The target is a DUF1492 domain-containing protein, or possibly one domain of it. The site is a mostly helical surface with many basic side chains and several aromatic ones, and the binder is a nanobody (VHH) of 112 residues.

Target sequence: MNTKTYLSQARYLDMRIKSKLQQVDSLNELATNCTSVLTGMPRNPSASTSRMADAICKIVDLQNEINRDIDTLVDLKKEIMGVVKAVANPEHQTLLEKRYLCFLSWEKIAVDMGYDLRYTHKLHIRALEECKVPASSEVDTKRH

Starting nanobody: EVQLVESGGGLVQAGGSLRLSCVASGIPIIISQMAWYRQPPGNERDWVATIDGLSTTYADSVKGRFTVSRDNAKNTLYLQMNSLEPEDTATYYCWDKDDFIWGQGTLVTVSS

Predicted structure:
């Protein structure tokens, strides 16, 4: 298991949550526009009502998934924070927090820490080497 | 170990379109800050585009014409190049900024 992949689990889940929120927004707009467009012209009210009901069902399902993903994200951040806090070197710990818990870009991290990008990369490599991750960290992303 | 392999380069007429691919192995590219660079003949590598998480940024010279994207299922980074100009002639490289790994490059030639 790659240490970087382990530490990135929270960031990946955060991106999934944001994607699902965008899908909810899109379905809400579709349902709203469909209602507006079809109000004047429904030839089959049962078909129009069924499509609106399907969209609402998808929205509810996505919202439930988002809620579960948020709960998982909180647990993941807590777990990853514990692993990062066990890193003894304070510069290594700070870099890992900024990248993997705060989700900052490398340019922002370099500016925040007062380094250029090349040194920030070297520091990242050393921070990952010091970081000790739980065994079988890859299980969630690979079923087999 | 991360490996990057670019493809999709070739000869194209000015005003044409081309899509470059960068297939990654060894790590999911969605967790890395990825970039496209290009090296015109006899010149230094110039930054083209960056993708980091959901954020994309572009060099002014390609903004509006080029689009960076990725397909997580194929672990592939893309560069869609539209409205190509002879000045876009270069070897295009993908770069994993997290791991400082470059691909081998793919040559794009835009004829006038």
């Amino acid at each position: 298991m790659n240490t970087k992949t382990y530490l990135s689990q929270a960031r990946y889940l955060d991106m999934r949550i944001k994607s699902k929120l965008q899908q909810v927004d899109s379905l809400n707009e579709l349902a709203t526009n469909c209602t507006s467009v079809l109000t004047g012209m429904p030839r089959n009210p049962s078909a129009s009502t069924s499509r609106m009901a399907d969209a609402i069902c998808k929205i509810v399902d996505l919202q439930n998934e988002i809620n579960r993903d948020i709960d998982t994200l909180v647990d993941l951040k807590k777990e990853i924070m514990g692993v990062v806090k066990a890193v003894a070197n304070p510069e290594h710990q700070t870099l890992l927090e900024k990248r993997y818990l705060c989700f900052l870009s490398w340019e922002k991290i370099a500016v925040d820490m007062g380094y250029d990008l090349r040194y920030t990369h070297k520091l990242h490599i050393r921070a990952l080497e010091e970081c000790k991750v739980p065994a079988s960290s890859e299980v969630d992303t690979k079923r087999h | 170990e991360v490996q990057l392999v670019e493809s999709g380069g070739g000869l194209v007429q000015a005003g044409g379109s081309l899509r470059l691919s960068c297939v990654a192995s060894g790590i999911p590219i969605i967790i890395s800050q990825m970039a496209w660079y290009r090296q015109p003949p006899g010149n230094e590598r110039d930054w083209v585009a960056t993708i980091d998480g959901l954020s994309t940024t572009y060099a002014d010279s390609v903004k509006g014409r080029f689009t960076v994207s990725r397909d997580n299922a194929k672990n592939t980074l893309y560069l869609q190049m539209n409205s190509l100009e002879p000045e876009d002639t270069a070897t295009y490289y993908c770069w994993d900024k997290d791991d400082f790994i470059w691909g081998q490059g793919t040559l794009v030639t835009v004829s006038s």

All structures and binding outcomes here are computed from models rather than measured. Residues are numbered sequentially along each chain, not by an antibody scheme, and every mutation is made in the binder, on the best design so far.

## Gly53→Ile

Gly53 in CDR2 only grazes the target's Arg11 and Met15. Is the Gly53→Ile mutant a stronger binder?

No, it is predicted to be far weaker, and glycine stays. The model cannot place the mutant reliably, perhaps because there is no room here for a branched side chain.

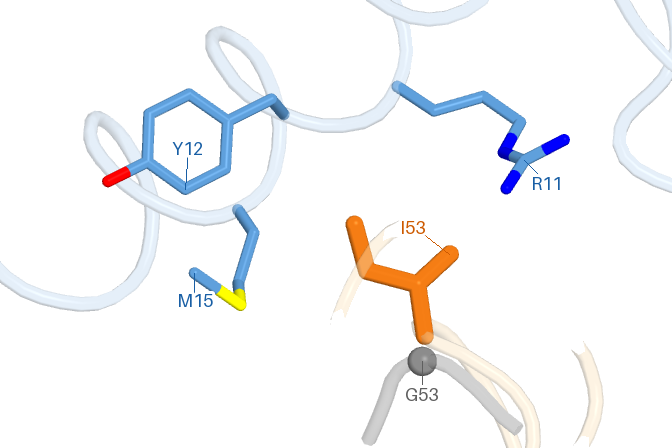
Gly53→Ile near target Arg11, Tyr12 and Met15, with the old residue gray, the new one orange and the target's residues blue. Throughout, dashed lines are the polar contacts of just the one model drawn; the text goes by what most predictions agree on, which may be fewer bonds.

## Pro28→Ile

Pro28 in CDR1 makes no lasting contact with the target. Does binding drop with Pro28→Ile?

No, predicted binding climbs, and the mutation is carried forward. Ile28 merely brushes the target's Thr5, which hardly explains the gain. Replacing proline may also let the loop settle differently.

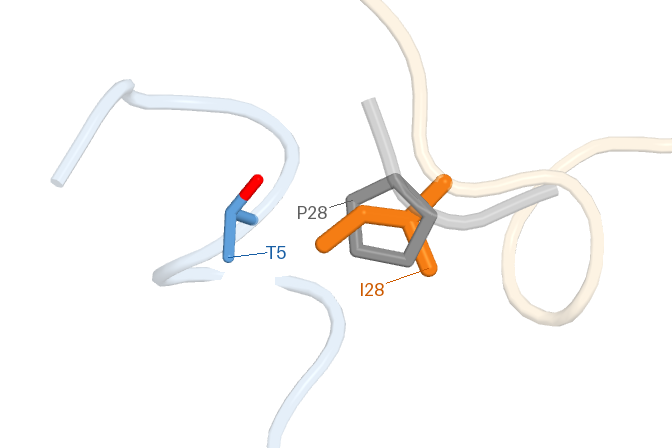
Pro28→Ile beside target Thr5.

## Asp99→Arg

Asp99 in CDR3 forms a salt bridge with the target's Lys4. Is binding better after Asp99→Arg, or not?

It is predicted to be much worse, so aspartate stays. No dependable bound arrangement emerges. Reversing the charge probably turns attraction to Lys4 into repulsion.

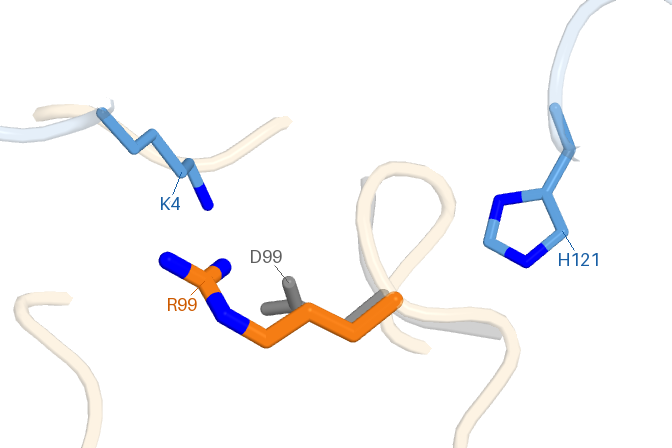
Asp99→Arg laid onto the earlier design's pose, with target Lys4 and His121.

## Phe100→Asp

Phe100 in CDR3 rests against the target's Arg118 and His121. Does Phe100→Asp weaken the interaction?

Yes, the modelled interaction weakens greatly, and phenylalanine is kept. Asp100 forms a salt bridge with Arg118 but gives up the packing, and hydrogen bonds shift elsewhere. An exposed charge pair apparently cannot replace a broad aromatic surface.

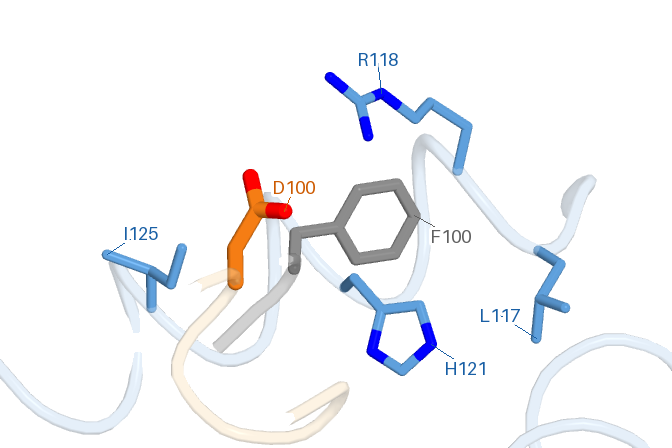
Phe100→Asp among target Leu117, Arg118, His121 and Ile125.

## Ile31→Thr

Ile31 in CDR1 lies against the target's Ser8. Does Ile31→Thr damage the interface?

Yes, binding is expected to suffer, so isoleucine remains. Thr31 still meets Ser8, but the binder's Gln33 loses a hydrogen bond to the backbone of target Trp106. The smaller, more polar side chain may fill this space less well.

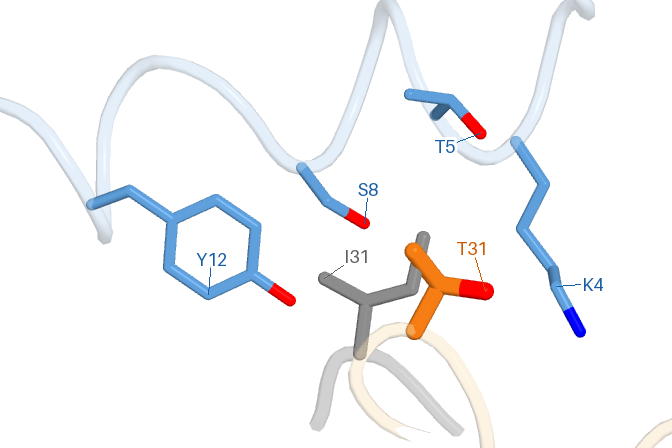
Ile31→Thr with target Lys4, Thr5, Ser8 and Tyr12.

## Lys97→Gly

Lys97 in CDR3 makes a salt bridge with the target's Glu107. Is the Lys97→Gly mutant a stronger binder?

Yes, it is predicted to be stronger, and Gly97 joins Ile28 in the best design so far. Its backbone hydrogen-bonds to target His121, which the binder's Gln33 now also packs against and hydrogen-bonds to. Binder Asp52 replaces Gln33 in bonding to the backbone of target Trp106, while binder Asp98 loses its packing on Trp106 and its salt bridge with target Arg99. Removing the long side chain seems to allow a closer fit around His121 that outweighs the lost charge pairs.

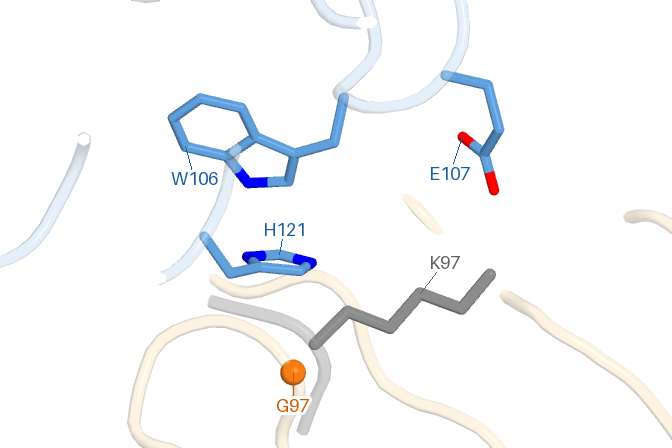
Lys97→Gly near target Trp106, Glu107 and His121.

## Gln33→Tyr

Gln33 in CDR1 sits against the target's Trp106 and His121 and hydrogen-bonds to its Glu107 and His121. Does binding drop with Gln33→Tyr?

Yes, computed binding drops sharply, and glutamine stays. Tyr33 packs against these same residues and still bonds to Glu107, but the hydrogen bond to His121 is gone. The rigid ring may be too large to satisfy both polar partners.

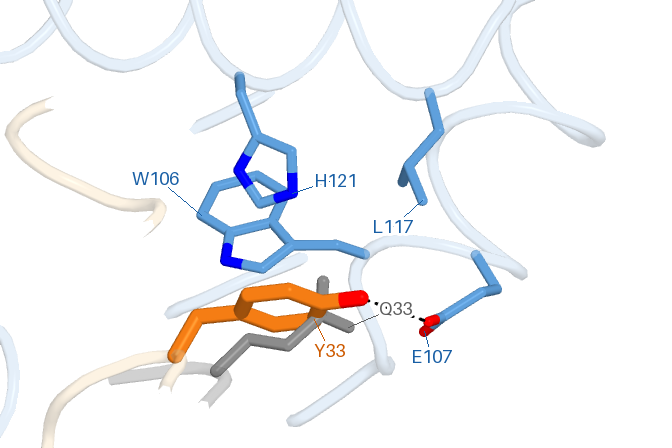
Gln33→Tyr among target Trp106, Glu107, Leu117 and His121.

## Leu54→Tyr

Leu54 in CDR2 leans on the target's Met15 and Lys18. Is binding better after Leu54→Tyr, or not?

Not better: predicted binding is about unchanged, so leucine is retained. Tyr54 keeps the packing and adds a hydrogen bond to the backbone of Met15. Elsewhere, the backbone of binder Ile31 gains a hydrogen bond to target Arg99. Target Glu107 loses its bond to binder Gln33, but also its unfavorable closeness to binder Asp52. These changes plausibly cancel.

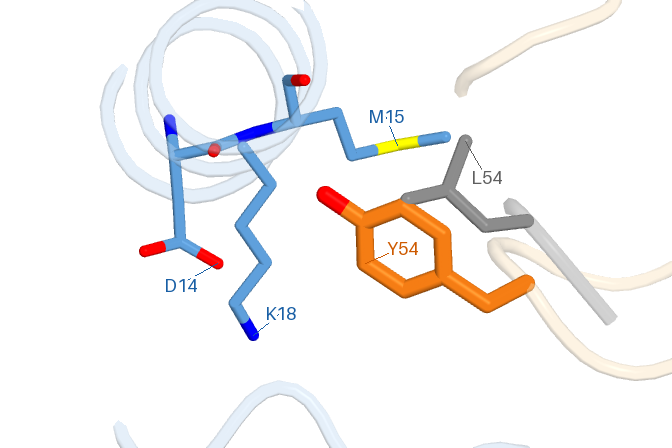
Leu54→Tyr beside target Asp14, Met15 and Lys18.

## Ile31→Val

Ile31 now touches the target's Lys4 and Ser8, and its backbone hydrogen-bonds to target Arg11. Does Ile31→Val weaken the interaction?

Yes, the predicted interaction weakens, and isoleucine stays. Val31 preserves the packing but loses the bond to Arg11. Since valine and threonine both fall short, isoleucine's extra length probably matters, beyond its being nonpolar.

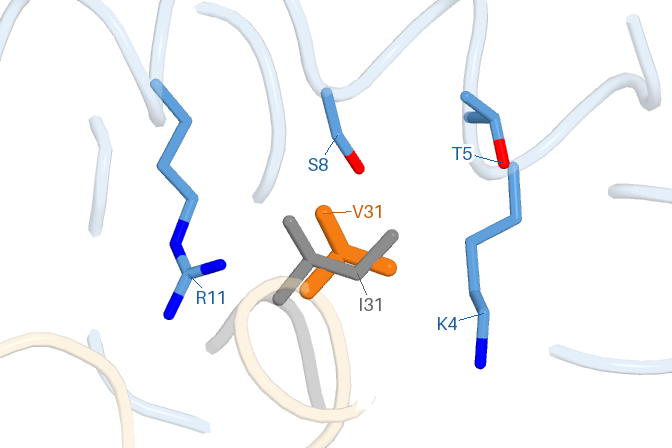
Ile31→Val with target Lys4, Thr5, Ser8 and Arg11.

## Ile28→Leu

Ile28 in CDR1 makes only glancing contact with the target's Thr5. Would Ile28→Leu damage the interface?

Yes, binding is predicted to suffer, so Ile28 is kept. Leu28 has no consistent contact with the target. So small a difference explains little, though isoleucine's branch next to the backbone may shape the loop in a way that leucine and proline do not.

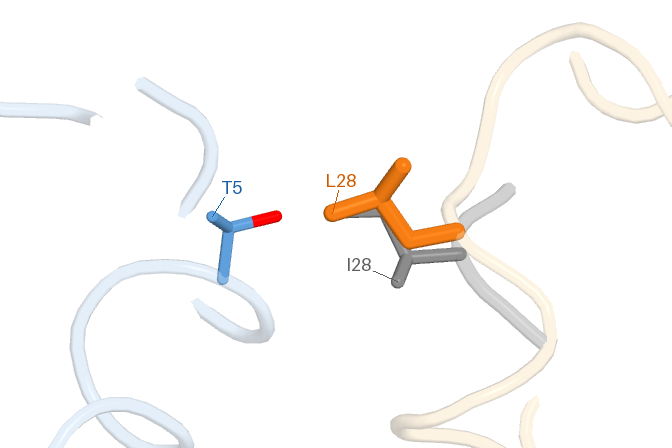
Ile28→Leu beside target Thr5.

## Gly97→His

Gly97 in CDR3 hydrogen-bonds through its backbone to the target's His121. Is the Gly97→His mutant a stronger binder?

No, it is modelled as a weaker one, and glycine remains. His97 lies against target Trp106 and Leu117, but its backbone bond to His121 is absent, as are binder Gln33's contacts there. The surrounding contacts largely return to their pattern with lysine, suggesting that bulk at this position prevents the closer fit.

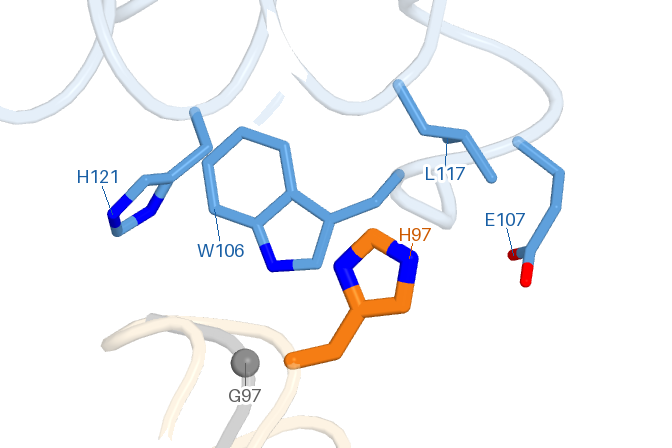
Gly97→His among target Trp106, Glu107, Leu117 and His121.

## Gln33→Glu

Gln33 links the target's Glu107 and His121 by hydrogen bonds while resting on its Trp106 and His121. Does binding drop with Gln33→Glu?

Yes, predicted binding falls steeply, and glutamine is kept. Glu33 retains the packing and the bond to His121 but loses the bond to Glu107. Glutamate lacks the amide's hydrogen donor and probably repels that acid. Together with the tyrosine result, this suggests that both hydrogen bonds matter.

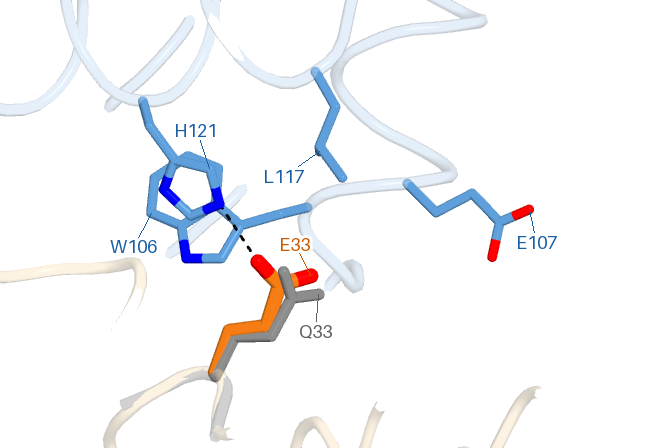
Gln33→Glu with target Trp106, Glu107, Leu117 and His121.

## Asp98→Ser

Asp98 in CDR3 lies against the target's Lys4, forms a salt bridge with it and hydrogen-bonds to target Trp106. Is binding better after Asp98→Ser, or not?

It is computed to be far worse, so aspartate stays. The model finds no trustworthy placement for the mutant. Serine can form hydrogen bonds, but it lacks the charge that likely holds this loop against Lys4.

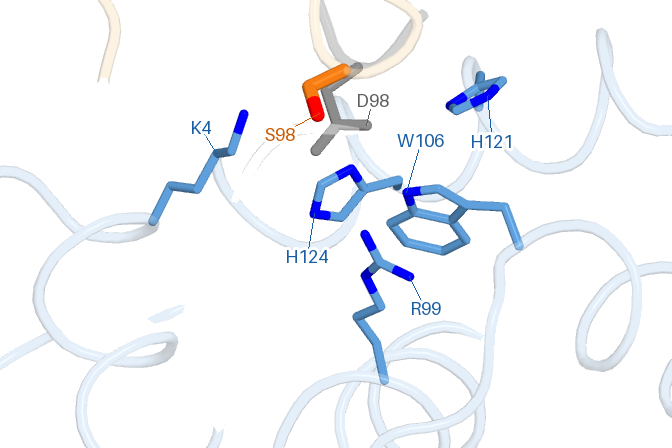
Asp98→Ser laid onto the earlier design's pose, with target Lys4, Arg99, Trp106, His121 and His124.

## Ile30→Arg

Ile30 in CDR1 nestles against the target's Tyr12 and Met15. Does Ile30→Arg weaken the interaction?

Yes, the modelled interaction is much weaker, and isoleucine is retained. Arg30 reaches Tyr12 but no longer Met15. Binder Asp98 gains contacts, while binder Gln33 and Asp52 lose some. A positive side chain probably suits this nonpolar patch poorly, especially on an already basic surface.

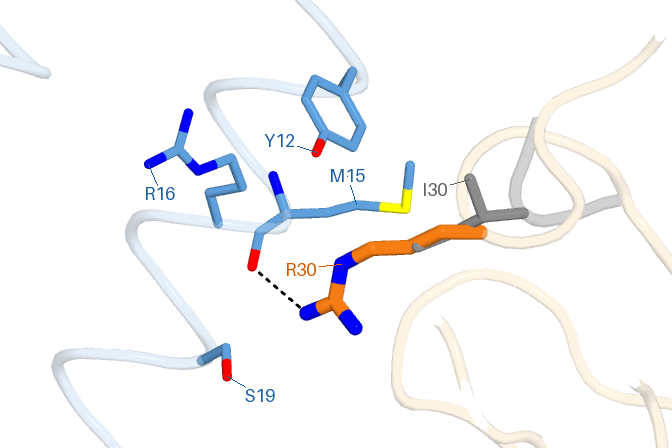
Ile30→Arg near target Tyr12, Met15, Arg16 and Ser19.

## Asp98→Gly

Asp98 pairs with the target's Lys4 and hydrogen-bonds to its Trp106. Does Asp98→Gly damage the interface?

Yes, binding is expected to suffer badly, and aspartate remains. As with serine, no reliable complex emerges. Both mutations remove the carboxylate, making its loss the likely shared cause.

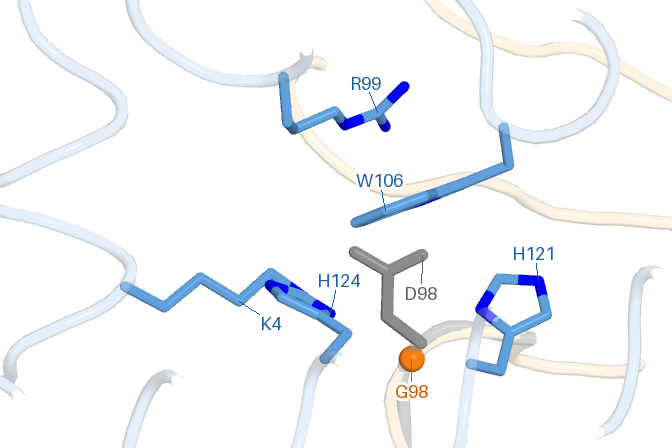
Asp98→Gly laid onto the earlier design's pose, with target Lys4, Arg99, Trp106, His121 and His124.

## What does this target want from a binder?

The best design overall carries Pro28→Ile/Lys97→Gly. It is predicted to bind far better than the starting nanobody, with moderate confidence in the modelled interface.

Final nanobody: EVQLVESGGGLVQAGGSLRLSCVASGIIIIISQMAWYRQPPGNERDWVATIDGLSTTYADSVKGRFTVSRDNAKNTLYLQMNSLEPEDTATYYCWDGDDFIWGQGTLVTVSS

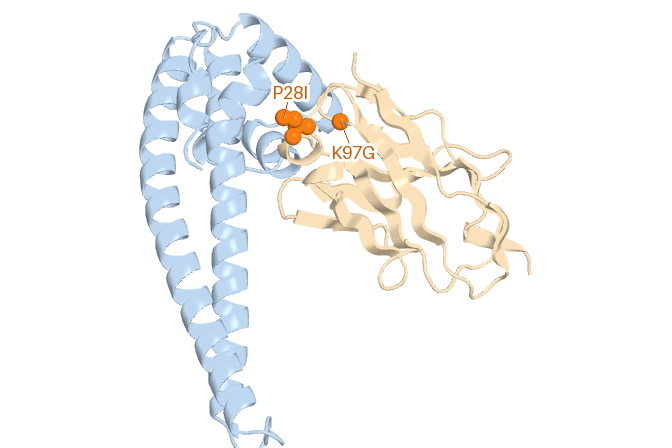
The whole final complex, with the target pale blue, the binder pale orange and Pro28→Ile/Lys97→Gly marked by orange spheres.

The predictions favor aspartates at binder positions 98 and 99, facing target Lys4, and glutamine at 33, where an amide can bond to both target Glu107 and His121. Binder Asp52 pairs with target Arg11 and Arg99, though no mutant tests its importance.

Around these polar contacts, they favor nonpolar packing: binder Ile30 on target Tyr12 and Met15, Ile31 on target Lys4 and Ser8, and Phe100 on target Arg118, His121, Lys122 and Ile125. Glycine is preferred at binder positions 53 and 97, and isoleucine at 28 despite its scant contact, while 54 accepts leucine or tyrosine.

The predictions argue against adding bulk at the glycines, shortening Ile31, enlarging or charging Gln33, removing the acids that face target Lys4, or trading nonpolar packing for a charge, even one that makes a new salt bridge.